Student: The target is a transcriptional regulator of the AsnC family, with this sequence: MNVDALDAKIVRFFTDSPRASVLEASRVLKIARATVQSRLDRMTAGGVIGSWVPQPDPSRFGYPVVAFCSLTINQDLGHDAVVEALARIPELTEIHTVSGSSDLMARIVARSNPDLQRVLDAMIATKTVLRSSSVIVLNTHFQGRTLPLLEAAAAM

The starting minibinder has 63 residues: GKKVTYKLYYYPDEGLYALNIAVKEEDSNDIDIFIHIVVPEEVGKKAFEEFAEEVVKRVRELV

Which site are we considering?

Tutor: A largely helical patch of the target. Every structure and binding outcome here is a prediction from modeled complexes, not a measurement. Changes always refer to binder residues, and the parent sequence is the best design so far.

Student: The start has no reliable placement, so no contacts to go on. True or false: Tyr11Asp + Phe34Asp, in strands 1 and 3, alters binding very little.

Tutor: False; predicted binding deteriorates. Trading two aromatic rings for carboxylates leaves the placement unresolved.

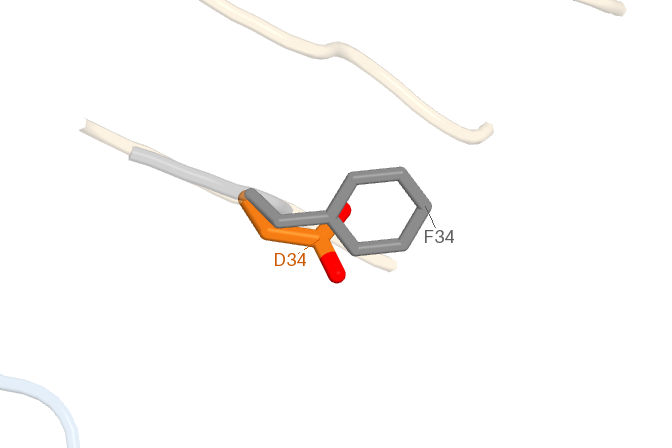
Phe34Asp, with the old binder laid onto the new pose, shows the old side chain in gray and the new in orange, with no target residue (otherwise blue) close enough to draw. Throughout, dashed lines are the polar contacts of just the one model drawn; the discussion ignores those that don't recur across predictions.

Student: Does Ala22Asn + Asp30Gly, in strand 2 and a loop, hurt binding?

Tutor: Yes, it is predicted to. Neither design docks convincingly, so contacts cannot say why.

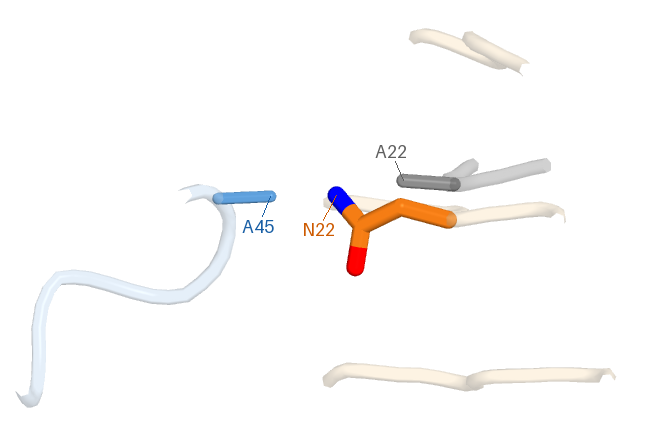
Ala22Asn is shown beside target Ala45.

Student: Up, down or flat: how does Asn20Gln + Asn29Phe, also in strand 2 and a loop, affect binding?

Tutor: Down, in the prediction. The larger side chains bring no dependable pose.

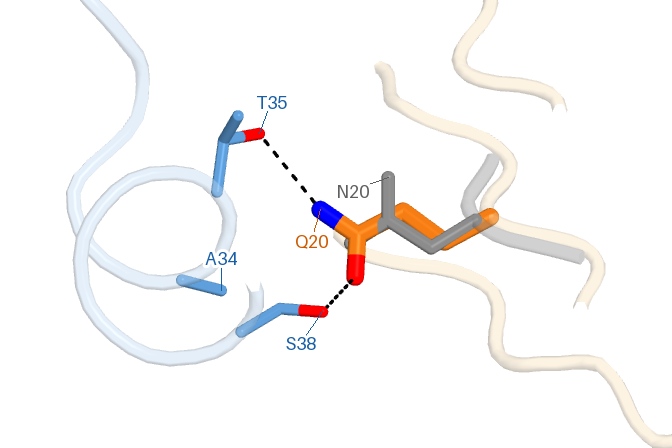
Asn20Gln appears with target Ala34, Thr35 and Ser38, the old binder laid onto the new pose.

Student: How would you characterise the impact of Lys7Gly + His36Asp, in strands 1 and 3, on the bound state?

Tutor: The modeled state is destabilised, and still ill-defined. Glycine may loosen the strand.

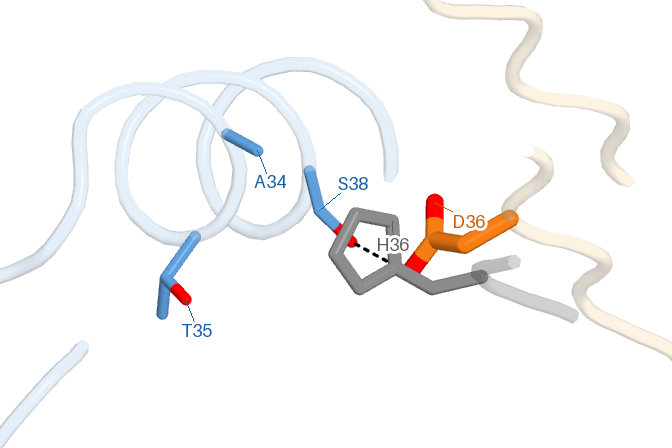
His36Asp is shown with target Ala34, Thr35 and Ser38.

Student: True or false: Tyr11Thr + Asp30Phe makes little difference.

Tutor: False; computed binding worsens, again without a trustworthy placement. The start remains the parent sequence.

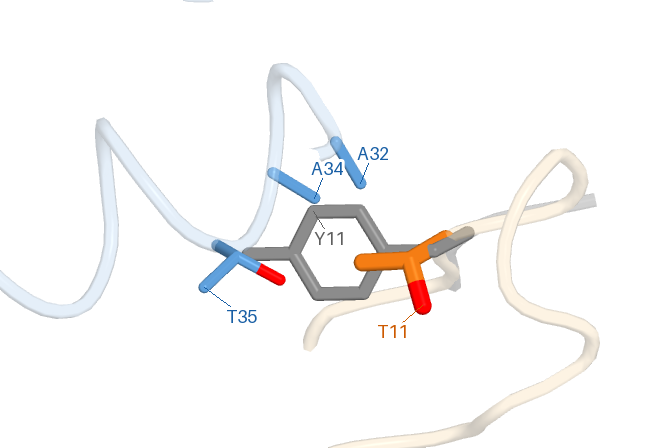
Tyr11Thr appears with target Ala32, Ala34 and Thr35, the old binder laid onto the new pose.

Student: Does Ile31Leu + Ile33Leu, where a loop enters strand 3, hurt binding?

Tutor: No, it is predicted to help, and both changes carry forward. A credible pose emerges, with Leu31 against target Gly46 and Leu33 making no lasting contact. Leucine branches farther from the backbone than isoleucine and may fit better beside glycine, though either change could be responsible.

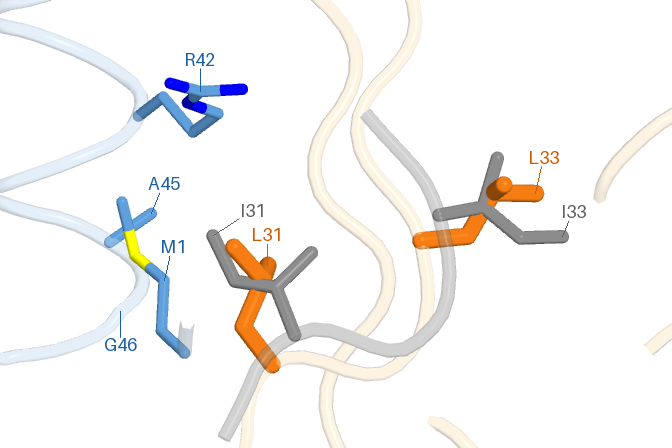
Ile31Leu + Ile33Leu is shown with target Met1, Arg42, Ala45 and Gly46.

Student: Binder Tyr11 rests on target Arg33 and Ala34, Leu16 has no stable partner, and Lys24 grazes target Ala45. Up, down or flat for Tyr11Phe + Leu16Ile + Lys24Leu?

Tutor: Up, as modeled, making this the parent sequence. Phe11 keeps those contacts and adds target Gln37, while Ile16 and Leu24 only brush the surface. Binder Tyr9 now meets target Asp41, and binder Asp13 takes over Glu14's salt bridge to target Arg33. The sheet may sit more snugly.

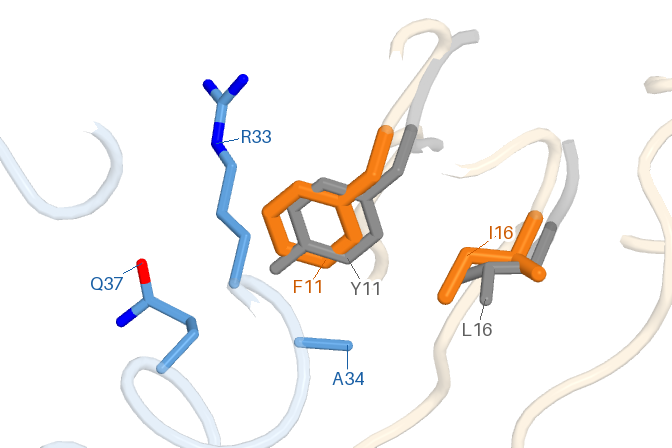
Tyr11Phe + Leu16Ile is shown with target Arg33, Ala34 and Gln37.

Student: Binder Ile16 skims target Ala34, and binder Phe34 covers target Ser38, Asp41 and Arg42. What does Ile16Val + Phe34Met do to the bound state?

Tutor: It is strongly destabilised in the prediction. Val16 loses touch and Met34 misses target Ser38. A flexible chain probably covers the helix less well than a flat ring.

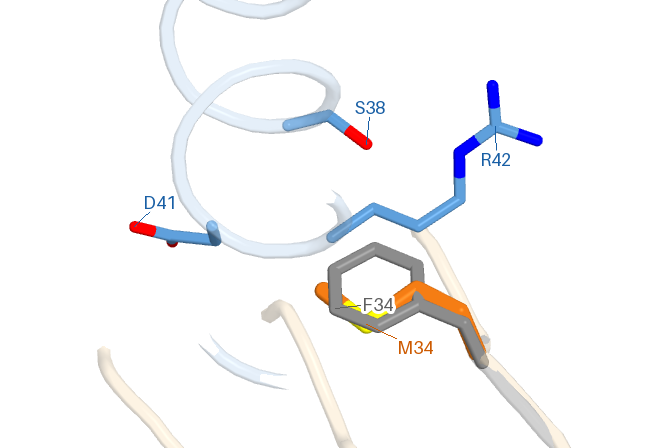
Phe34Met is shown with target Ser38, Asp41 and Arg42.

Student: Binder Ala18 makes no consistent contact, and Val38 grazes target Ala34. True or false: Ala18Leu + Val38Glu alters binding very little.

Tutor: False; predicted binding improves, and both are kept. Leu18 reaches target Ala34 and Gln37, plausibly filling a gap, while Glu38 stays marginal. Binder Asn20 and His36 gain hydrogen bonds to target Ser38.

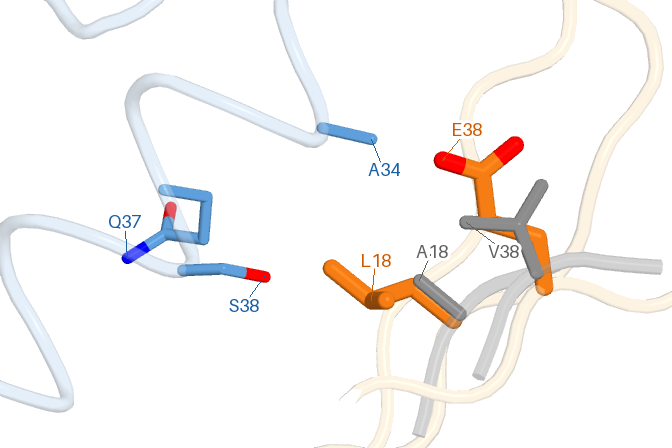
Ala18Leu + Val38Glu is shown with target Ala34, Gln37 and Ser38.

Student: Binder Tyr9 packs and hydrogen-bonds with target Gln37 and Asp41, while Leu31 nestles against target Met1, Arg42 and Gly46. Does Tyr9Gln + Leu31Tyr hurt?

Tutor: Yes, predicted binding suffers badly and the pose becomes uncertain. Losing one ring and crowding in another may disturb two anchors.

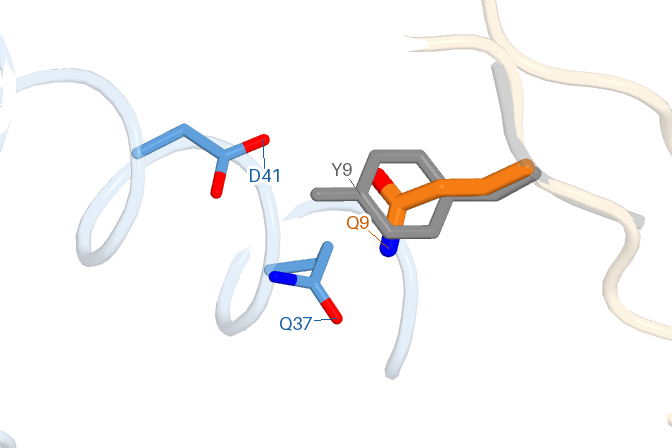
Tyr9Gln is overlaid on the parent's pose, with target Gln37 and Asp41.

Student: Binder Asn20 hydrogen-bonds to target Ser38 and Asp41. Up, down or flat for Asn20Asp + Leu31Pro, which also replaces that leucine?

Tutor: Far down, by prediction, with no reliable placement. Aspartate lacks the amide donor and could repel target Asp41, while proline may distort the loop.

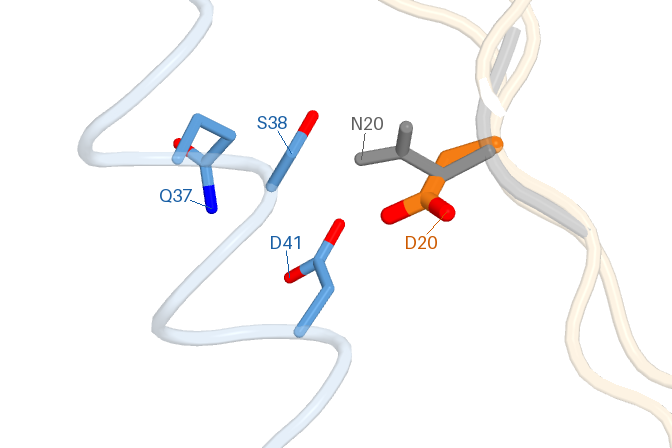
Asn20Asp is overlaid on the parent's pose, with target Gln37, Ser38 and Asp41.

Student: Binder Phe11 lies on target Arg33, Ala34 and Gln37, sharing the last with binder Tyr9. How does Tyr9Phe + Phe11Tyr affect the bound state?

Tutor: The modeled complex is greatly destabilised. Phe9 loses both hydrogen bonds and its contact with target Asp41. Tyr11 gains a bond to target Gln37, but the relocated hydroxyl apparently cannot compensate.

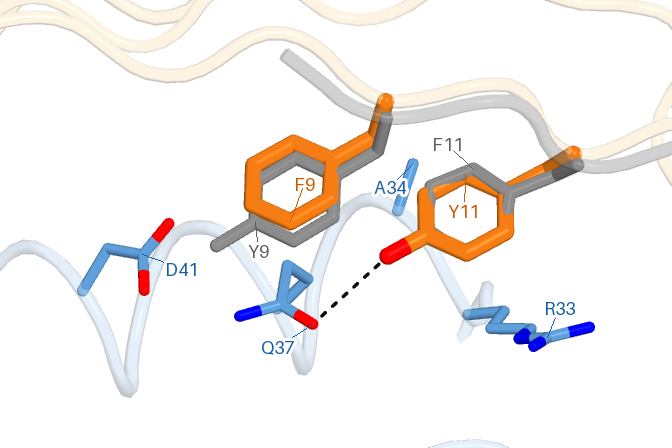
Tyr9Phe + Phe11Tyr is shown with target Arg33, Ala34, Gln37 and Asp41.

Student: Binder Leu18 sits against target Ala34 and Gln37, and Asn29 brushes target Ala45. True or false: Leu18Asp + Asn29Trp matters little.

Tutor: False; computed binding deteriorates sharply. Asp18 scarcely reaches target Ala34, and Trp29 finds no lasting partner. A short, charged group is probably a poor substitute for nonpolar packing.

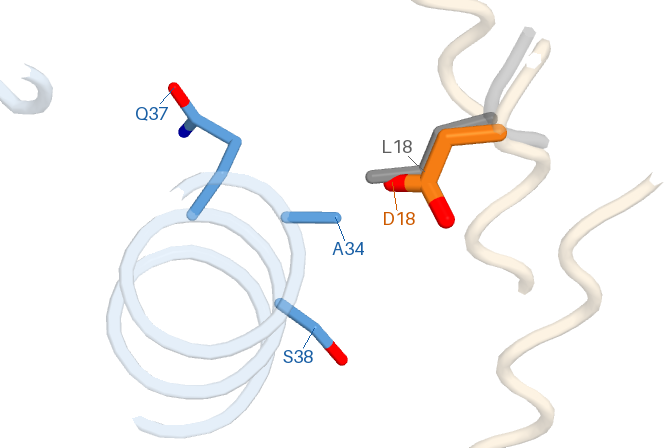
Leu18Asp is shown with target Ala34, Gln37 and Ser38.

Student: Does Asn29Gln + Leu31Thr, in the loop touching target Met1, Arg42, Ala45 and Gly46, hurt binding?

Tutor: Yes, severely in the prediction, and the binder has no settled position. Small, polar threonine may fail to replace leucine's packing.

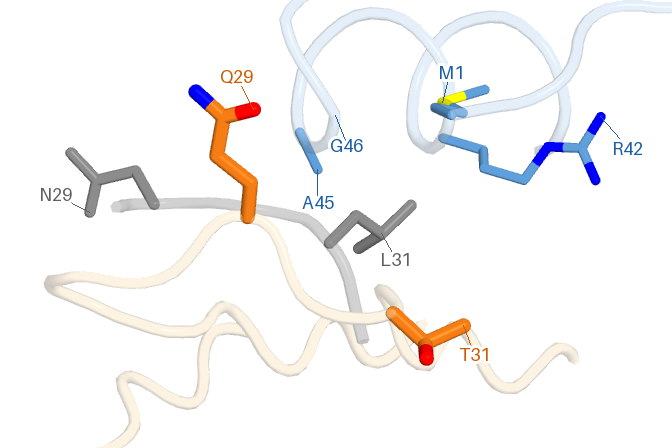
Asn29Gln + Leu31Thr is overlaid on the parent's pose, with target Met1, Arg42, Ala45 and Gly46.

Student: Binder His36 touches target Ala34 and Ser38, hydrogen-bonding to the latter. Up, down or flat for Phe11Tyr + Leu31Ile + His36Glu?

Tutor: Steeply down, as computed. Tyr11 again bonds to target Gln37, Ile31 trades target Met1 for Ala45, and Glu36 keeps the hydrogen bond but loses the packing. Binder Phe34 also slips off target Ser38. Lost packing may outweigh the added bond.

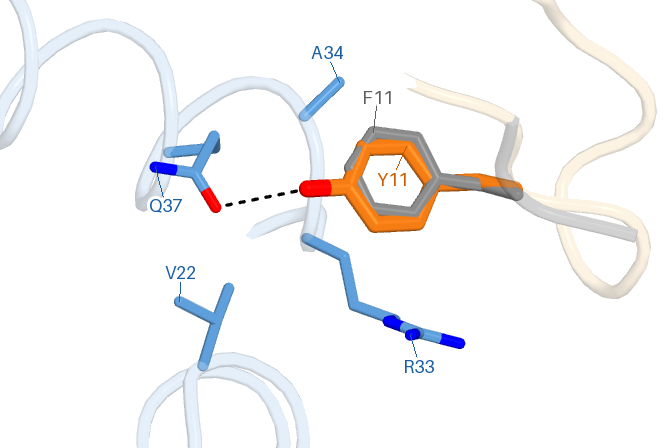
Phe11Tyr is shown with target Val22, Arg33, Ala34 and Gln37.

Student: With binder Ile16 grazing target Ala34, and Phe34 spanning target Ser38, Asp41 and Arg42, what is the impact of Ile16Leu + Phe34Tyr?

Tutor: The predicted bound state is much less stable. Leu16 stays peripheral, while Tyr34 exchanges packing on target Ser38 for a hydrogen bond to its backbone. Stripping water from the hydroxyl may cost more than it returns.

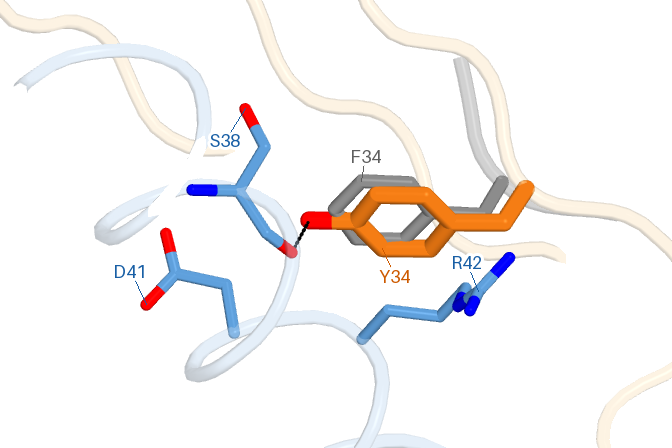
Phe34Tyr is shown with target Ser38, Asp41 and Arg42.

Student: Binder Leu8 and Asp32 have no persistent target contacts. True or false: Leu8Glu + Asp32Leu alters binding very little.

Tutor: False; predicted binding improves, giving a new parent sequence. Neither new residue engages the target, but binder Glu14 regains packing on target Ala32 and a bond to target Ala34's backbone. The effect seems indirect, and contacts leave it largely unexplained.

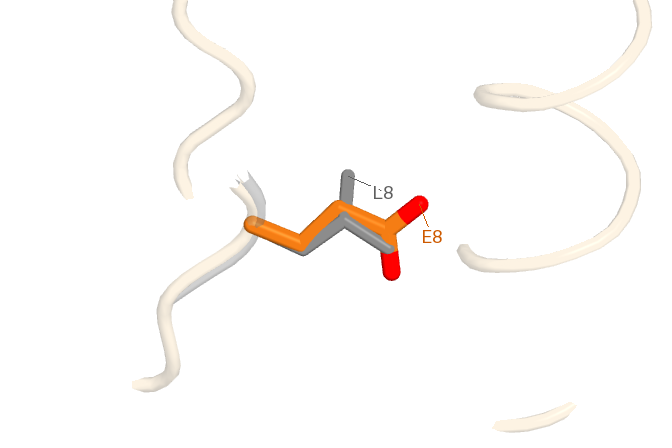
Leu8Glu is shown with no target residue near enough to draw.

Student: Binder Leu24 just reaches target Ala45, and Phe34 retains its usual partners. Does Leu24Lys + Phe34Tyr hurt?

Tutor: Yes, modeled binding is far weaker. Lys24 packs against target Ala45 and bonds to its backbone, and Tyr34 keeps the ring's contacts, but binder Leu31 loses target Arg42. That loss or the hydroxyl could contribute, though the contacts hardly explain so large a drop.

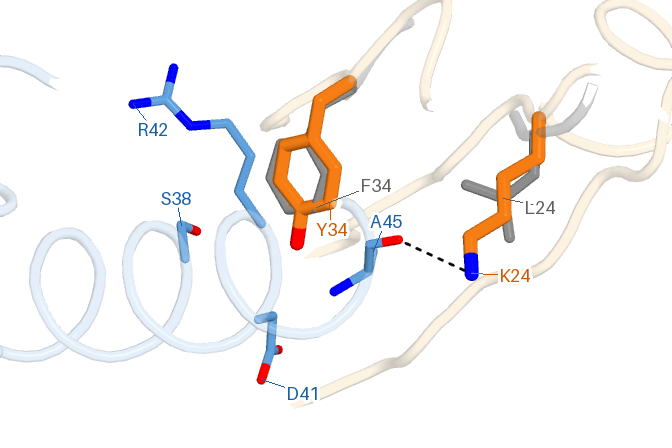
Leu24Lys + Phe34Tyr is shown with target Ser38, Asp41, Arg42 and Ala45.

Student: Binder Glu14 hydrogen-bonds to the backbone of target Arg33 and Ala34, while binder Leu18 and Phe34 press on that helix. Up, down or flat for Glu14Pro + Leu18Lys + Phe34Val?

Tutor: Far down in the prediction, with no dependable pose. Glutamate probably caps the start of the helix, which proline cannot do in the same way. Lysine may bury a charge and valine may cover too little, but their effects cannot be separated.

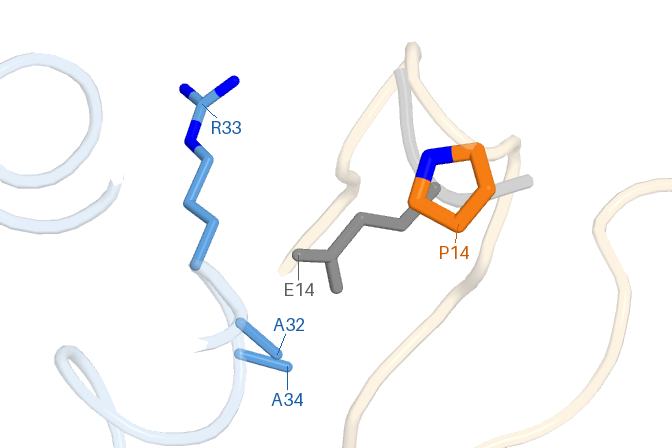
Glu14Pro is overlaid on the parent's pose, with target Ala32, Arg33 and Ala34.

Student: Which design comes out best?

Tutor: The one carrying Leu8Glu + Tyr11Phe + Leu16Ile + Ala18Leu + Lys24Leu + Ile31Leu + Asp32Leu + Ile33Leu + Val38Glu. It is predicted to bind far better than the start, through a confidently modeled interface.

Its sequence is: GKKVTYKEYYFPDEGIYLLNIAVLEEDSNDLLLFIHIEVPEEVGKKAFEEFAEEVVKRVRELV

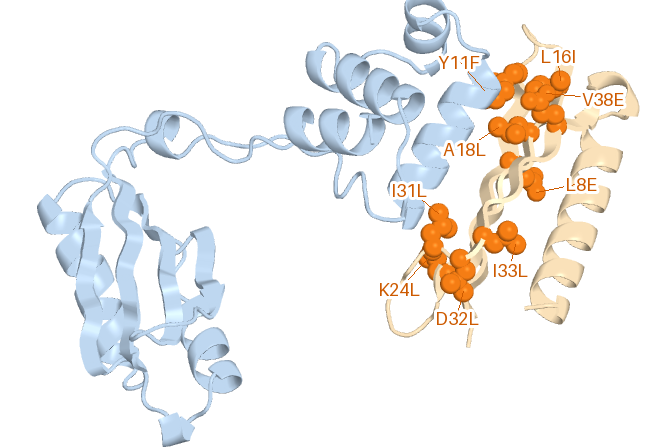
The final complex shows the target in pale blue and the binder in pale orange, with side chains that differ from the start as orange spheres.

Student: What does this target want from a binder?

Tutor: The predictions favor a sheet laying nonpolar side chains along the target's helix. That means Phe11 and Leu18 over target Ala34 and Gln37, Phe34 across target Ser38, Asp41 and Arg42, and the loop's Leu31 against target Met1, Arg42 and Gly46.

They also favor well-placed polar partners. Binder Tyr9 hydrogen-bonds to target Gln37 and Asp41, binder Asn20 and His36 to target Ser38, and binder Glu14 to the helix backbone. Binder Lys7 and Asp13 form salt bridges with target Asp41 and Arg33, respectively.

In the binder, they disfavor charges at 18, 20 or 36, replacing Tyr9, Leu31 or Phe34, and adding a hydroxyl at 11 or 34, even for an extra hydrogen bond. Every variant combines changes, so each single-position preference remains an inference.